Designing a minibinder against a precorrin-2 dehydrogenase family protein

How can a small protein satisfy a surface that mixes strand backbone, oily side chains and positive charges? Backbone needs hydrogen-bond partners, hydrocarbon favors burial, and charged groups need water or a counter-charge. Here that surface belongs to a precorrin-2 dehydrogenase/sirohydrochlorin ferrochelatase family protein from Sulfurihydrogenibium azorense, possibly a single domain of it. All structures and changes in binding below come from computation, not experiment.

Target sequence: MNPFPIILNIRDKKFLVIGGGKVATEKIKRLLIFTKNITILSPDLTSELKEIVDKEHLTYISQKYAPELISDYDIIIVAVNDIELQKKIYQYAKKITSYVTL

Starting binder: EDFEEKLKKAIVEAIREALENGNEDIEDVPDVDEEEIEIVDIEVDESEDGTFYLVLFKYGDEKFLAIFSKETFEEILS

Structure prediction before any mutation:
């Protein structure tokens, strides 16, 4: 079975981006084409991402990854640089949400 | 057949398959016609896990995202 293409109605979908570095910044810039219902979870953000958050009025949670926060969101974007953390988040998110991407 | 028509057909087929499989995201979408689909934007997402094509489209007042793998998108072009 080929799972693609995947069709999502993005009205009222809550997006969580885990990470605040360069990768997260680039993914958020693309995501903003489709939605502003975006929450960023990271202890810190690049200067560019801080400006985007202020300009676009995005939700920012300044803390380390916490698995209990994932279940509140419909779509998870994993944008951390730590490969072992990335794998852990991805595997957990895949079990409990509708869509997770890297 | 031009690219936009092929893309709309692929989206219609994907919507029909999703409805048959009980996808809650698009439940209650009636019999979809390619003429009613408006392609708004196409973006590419390149990552270590592969290349994906993100197609933003409208059907009525609803905004949707169709996510294609590289292979699935290239089949449309062929």

The starting binder, 78 residues long, lays its third strand alongside the target's strand around I6 and L8. Each step makes one or more replacements in the working design, the best binder so far, and is compared with it.

Step 1. L65Q changes a third-strand leucine whose backbone hydrogen-bonds to the target's L8. The variant is expected to be a weaker binder and is dropped. No reliable bound arrangement emerges. Glutamine could make the same backbone bond, so the likely trouble is a polar amide in a hydrophobic spot.

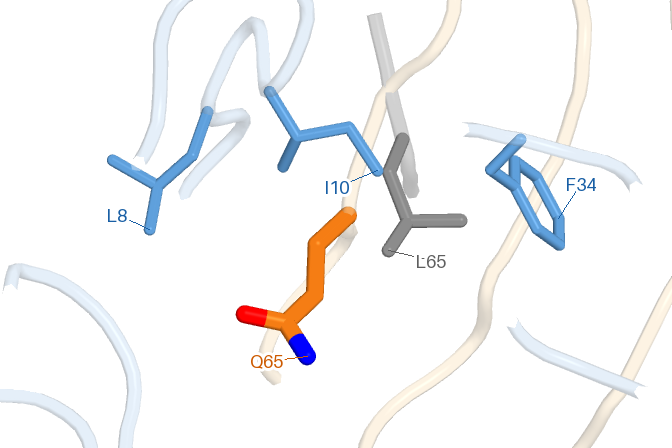
L65Q near the target's L8, I10 and F34, with the old side chain gray, the new one orange and target residues blue. Here and below, any dashes link polar atoms that lie close in one sampled model; the text follows the consensus of the predictions, so the two can differ.

Step 2. D25E+E62N alters two acids. The binder's loop residue D25 touches the target's L8 and N9 and pairs with K13, while its third-strand E62 bonds to N9 and R11. Predicted binding is about the same, so the working design stays. E25 keeps the K13 salt bridge, but N62 only grazes N9. The R11 bridge seems dispensable here, unless the other replacement compensates.

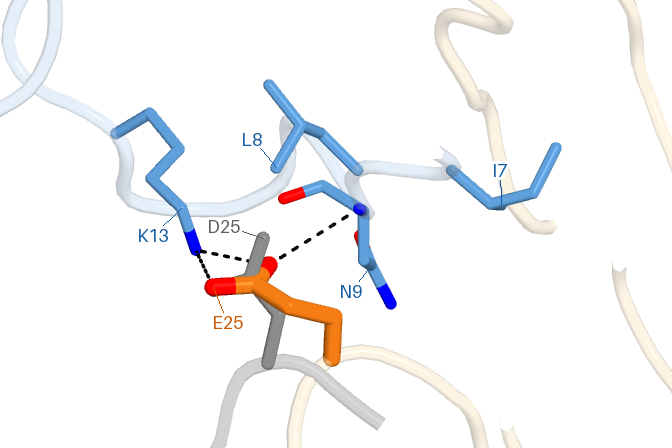
D25E beside the target's I7, L8, N9 and K13.

Step 3. E43F+D45K removes two first-strand acids: E43 forms a salt bridge with the target's R30, and D45 has no lasting contact. A weaker binder is expected, and the pair is discarded. The model finds no dependable placement. Shifting the charge toward positive may suit this basic surface poorly, though either replacement could be responsible.

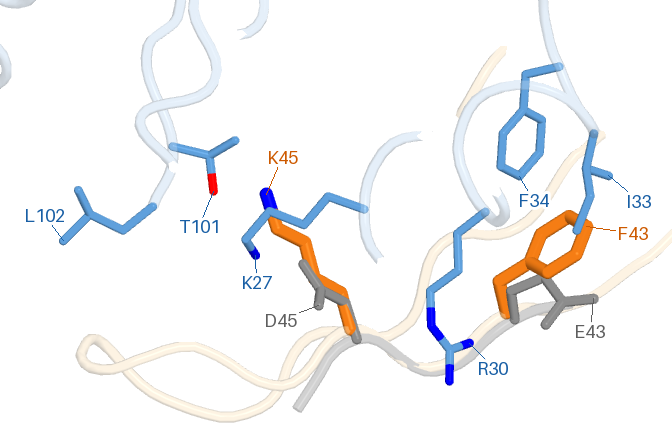
E43F+D45K, overlaid on the earlier design's pose, near the target's K27, R30, F34 and T101.

Step 4. In L54I+K63F+I67G, the binder's second-strand L54 has no steady partner, while its K63 and I67 pair by backbone with the target's I10 and I6 and rest against I10 and Y99, respectively. Expected binding is essentially unchanged, and nothing is kept. Both backbone bonds survive. F63 also reaches the target's F34, while G67 gives up Y99, so a gain and a loss may cancel.

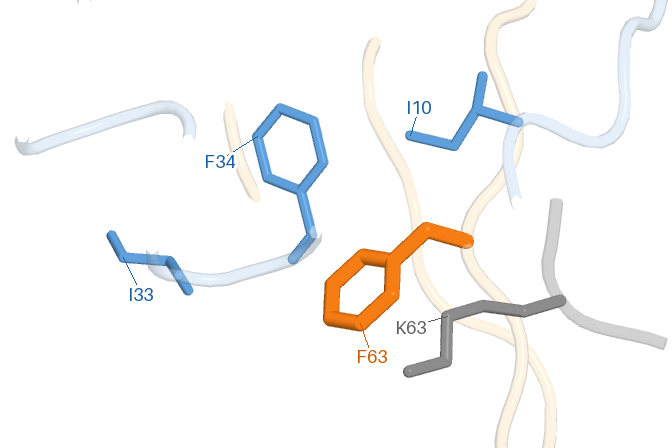
K63F with the target's I10, I33 and F34.

Step 5. E43D+V44W+L65V shortens the acid paired with the target's R30, enlarges a neighbor with no steady contact, and changes the leucine opposite the target's L8. The variant is predicted to bind about as well and is set aside. D43 retains the salt bridge, and W44 merely brushes the target's K27. V65 nestles against the target's L8 and I10, supporting the idea that this position needs hydrophobic character more than leucine itself.

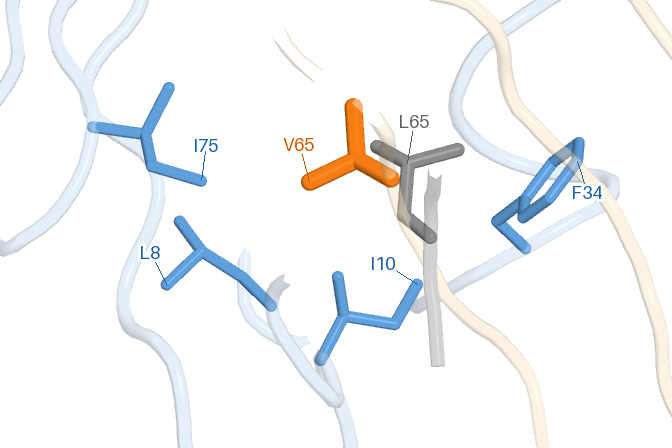
L65V among the target's L8, I10, F34 and I75.

Step 6. L56W enlarges a second-strand residue that leans on the target's F34. The result is expected to be a stronger binder and becomes the working design. W56 contacts the target's I10, F15 and L31 as well as F34. The broad indole ring probably fills a hydrophobic recess that leucine only bordered, and as the sole replacement it can take the credit.

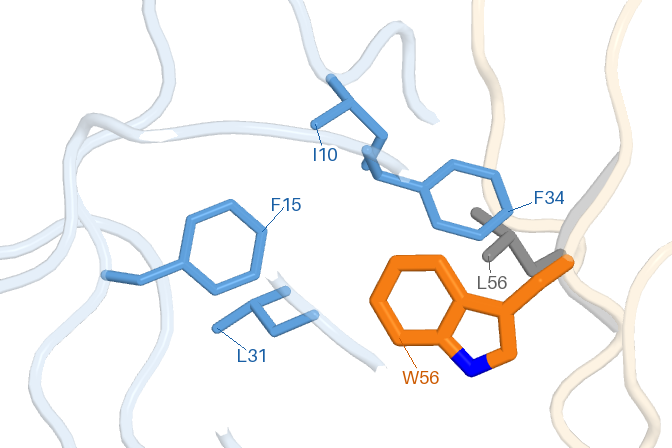
L56W, with the old binder overlaid on the new pose, by the target's I10, F15, L31 and F34.

Step 7. E43Q+F64Y neutralizes the partner of the target's R30 and adds a hydroxyl to a third-strand ring lying on the target's I7 and N9. Stronger binding is expected, and both are carried forward. Q43 rests against R30 without a salt bridge, and Y64 keeps the same partners. These contacts do not explain the gain, but they suggest that position 43 need not be charged.

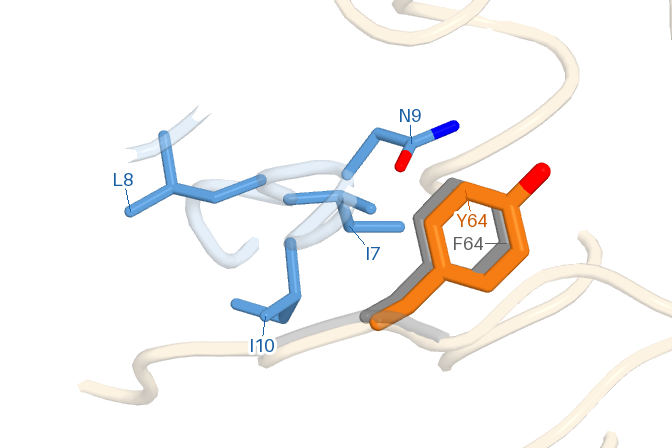
F64Y beside the target's I7, L8, N9 and I10.

Step 8. I11L+Y64F+E75K changes a first-helix residue grazing the target's I7, the ring on the target's I7 and N9, and a second-helix acid with no stable contact. The prediction is level with the working design, which stands. All three positions keep their previous relation to the target, hinting that the tyrosine hydroxyl matters little.

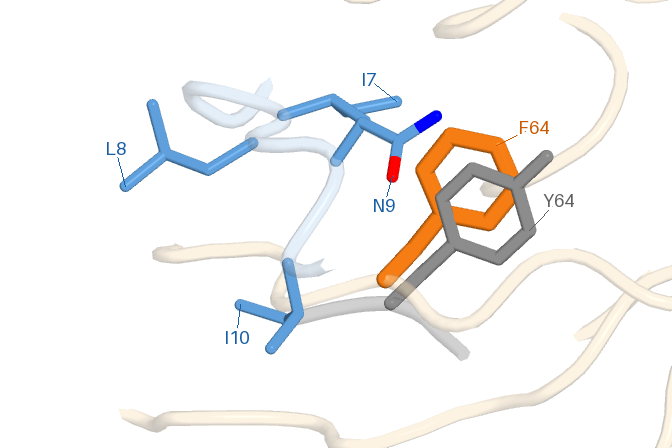
Y64F beside the target's I7, L8, N9 and I10.

Step 9. D28E lengthens a loop acid that has no steady partner on the target. No real change in binding is expected, and it is not adopted. E28 also stays clear of the target, so the extra methylene presumably has little to act on.

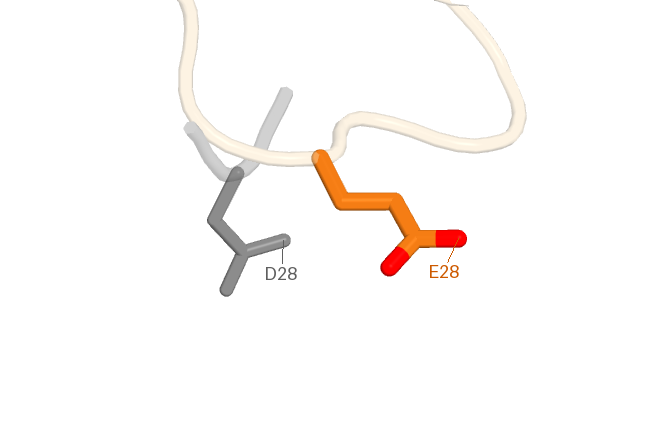
D28E, with no target residue near enough to be drawn.

Step 10. D25Y+K63N+Y64I replaces the acid contacting the target's L8, N9 and K13, the lysine at its I10 and F34, and the ring on its I7 and N9. The variant is expected to bind comparably and is not kept. N63 holds on to I10 and F34, while I64 makes only light contact. Y25 moves to the target's P3 and I7, and the binder's E27 gains backbone bonds to I7 and N9. This rearranged loop may offset the lost salt bridge.

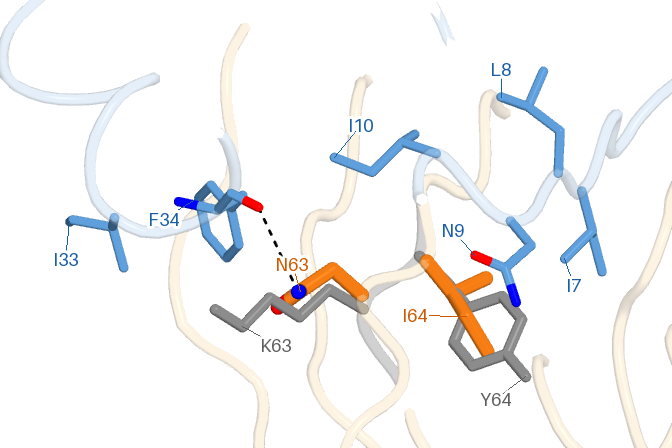
K63N and Y64I near the target's I7, N9, I10 and F34.

Step 11. D25E+D28E+E35S combines the loop acid paired with the target's K13 and two loop positions lacking steady contacts. This design is expected to be a stronger binder and takes over as the working design. E25 keeps K13 and adds a hydrogen bond from its own backbone to the target's N9, while E28 and S35 remain unengaged. That bond may help, but D25E and D28E each appeared earlier without a gain, so the cause is unresolved.

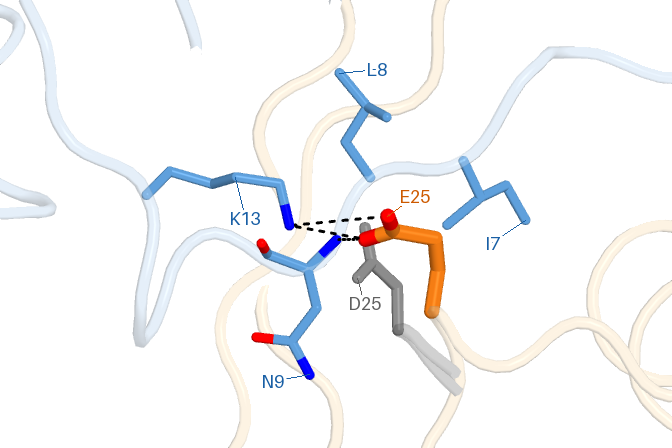
D25E with the target's I7, L8, N9 and K13.

Step 12. E25K+D49N reverses the charge facing the target's L8, N9 and K13, and neutralizes a loop acid bonded to the target's Y90 and K94. The expectation is a weaker binder, so both are rejected. K25 loses steady contact, and N49 only lies against Y90. Losing salt bridges to both lysines is a plausible cause.

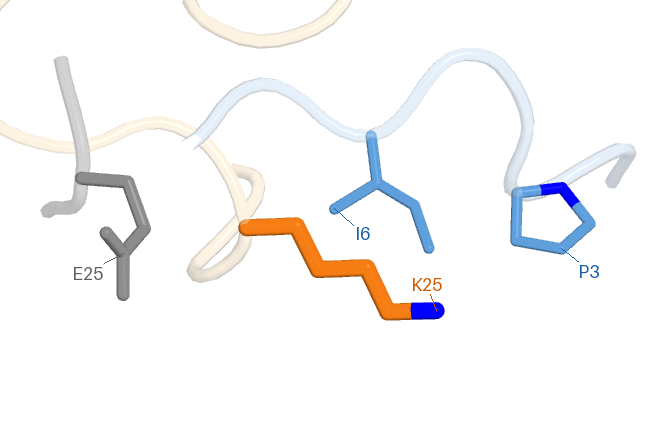
E25K, with the old binder overlaid on the new pose, near the target's P3 and I6.

Step 13. E25W+V40Q+F52M changes the same partner of the target's K13, a first-strand valine on the target's F34, and a second-strand ring grazing its Y99. This variant is expected to bind more weakly and is left behind. W25 shifts to the target's S98, Q40 stays on F34, and M52 meets the target's F4. The loop may have lost its anchor without the compensation seen in step 10, or the amide may suit F34 poorly.

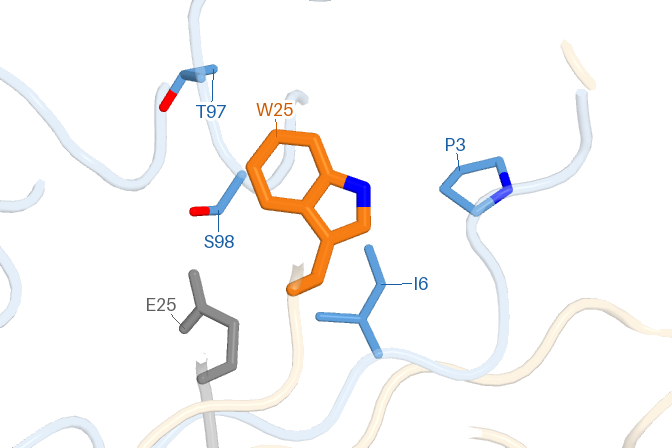
E25W, with the old binder overlaid on the new pose, near the target's P3, I6, T97 and S98.

Step 14. D49E+E62Q+Y64N alters the acid at the target's Y90 and K94, the acid at its N9 and R11, and the ring on its I7 and N9. A much weaker binder is expected, and the working design remains. E49 keeps the K94 bridge, Q62 loses R11, and N64 trades its packing for a hydrogen bond to the target's L8 backbone. Since a neutral residue 62 was tolerated in step 2, the small polar residue at 64 is the likelier cause, though it is not tested alone.

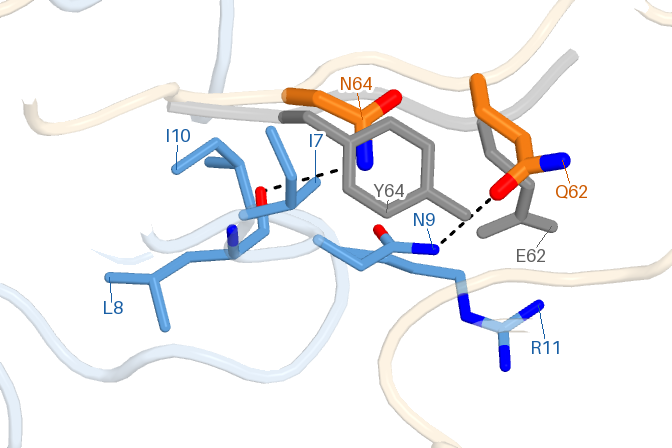
E62Q and Y64N by the target's I7, L8, N9 and R11.

Step 15. E48R+E62R+Y64F changes a loop acid touching the target's Y90 and Q91, the partner of its N9 and R11, and the ring over its I7 and N9. The variant is expected to be a weaker binder and is not retained. F64 packs as before, but R48 sits close to the target's K87, and R62 disengages. Repulsion between positive charges is the probable explanation.

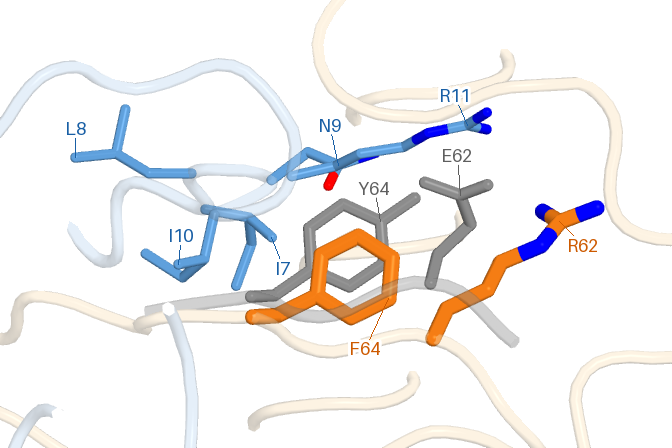
E62R and Y64F by the target's I7, L8, N9 and R11.

Step 16. L54I+A66R changes a leucine now resting on the target's Y99 and a third-strand alanine against the target's P5. Predicted binding weakens, so neither is kept. I54 still meets Y99, whereas R66 leaves P5 for the target's I7 and the backbone of I6. The binder's first helix also loses contacts with the target's F4 and P5, suggesting that arginine crowds this region.

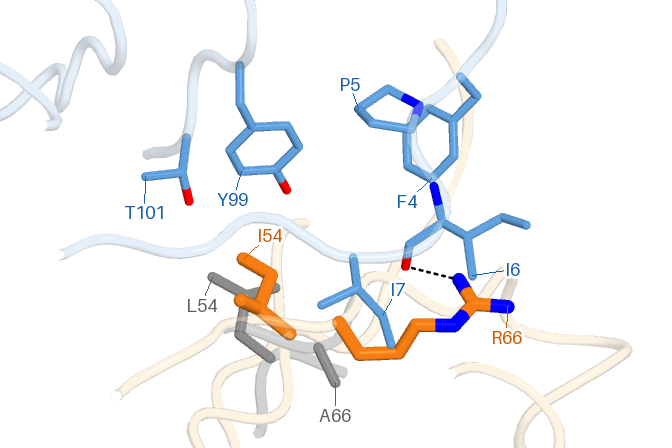
L54I+A66R among the target's F4, P5, I6, I7 and Y99.

Step 17. I26V+F52K+K63Y trims a loop residue on the target's I7, replaces the ring grazing its Y99, and changes the lysine at its I10 and F34. The outcome is expected to be a stronger binder, and all three are adopted. V26 keeps I7, K52 lies against Y99, and Y63 covers both I10 and F34. The binder's E28 also gains a salt bridge to the target's R11. The added ring may help, but phenylalanine there brought no net gain in step 4, and no replacement is isolated.

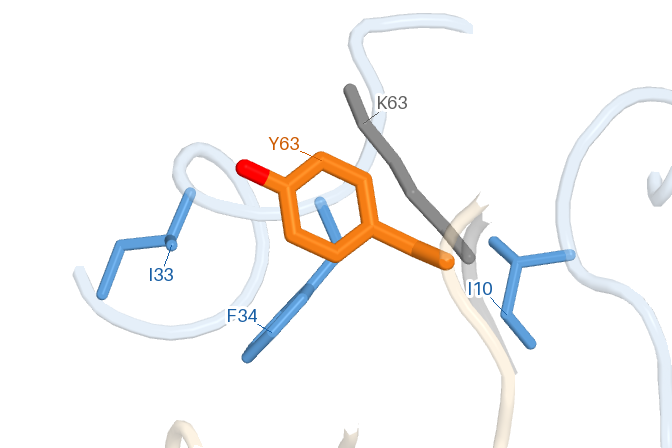
K63Y with the target's I10, I33 and F34.

The design from step 17 is the best overall. It carries D25E+I26V+D28E+E35S+E43Q+F52K+L56W+K63Y+F64Y, has a confidently modelled interface, and is expected to be a far stronger binder than the start.

Final binder: EDFEEKLKKAIVEAIREALENGNEEVEEVPDVDESEIEIVDIQVDESEDGTKYLVWFKYGDEYYLAIFSKETFEEILS

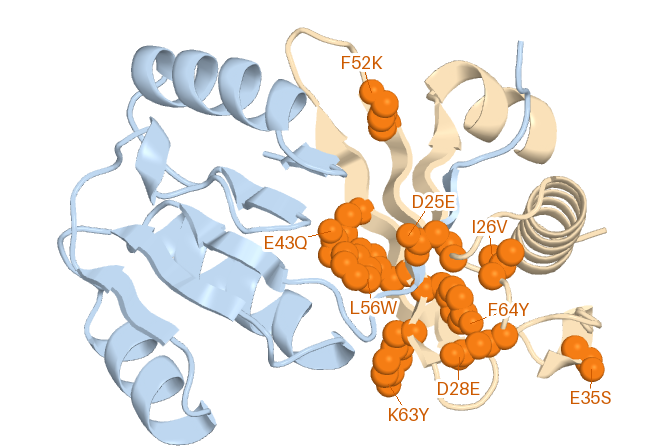
The final complex, with the target pale blue, the binder pale orange, and side chains that differ from the start as orange spheres.

The predictions favor a binder that pairs the backbone of positions 63, 65 and 67 with the target's I10, L8 and I6, and surrounds that pairing with hydrophobic side chains. The clearest preferences are tryptophan at 56, against the target's I10, F15, L31 and F34, and an aliphatic residue such as leucine or valine at 65. With less certainty, they favor an aromatic or bulky hydrophobic residue at 64 and a small one at 66, while tyrosine fits well at 63.

Around this core, the favored design places acids at binder positions 25, 28, 49 and 62, facing the target's K13, R11 and K94. Its D45 and E48 hydrogen-bond to the target's Y99, T101 and Q91, and neutral glutamine suffices opposite R30. The predictions argue against glutamine at 65 and, from combined replacements only, against asparagine at 64, tryptophan at 25, arginine at 66, and positive charge at 25, 45, 48 or 62.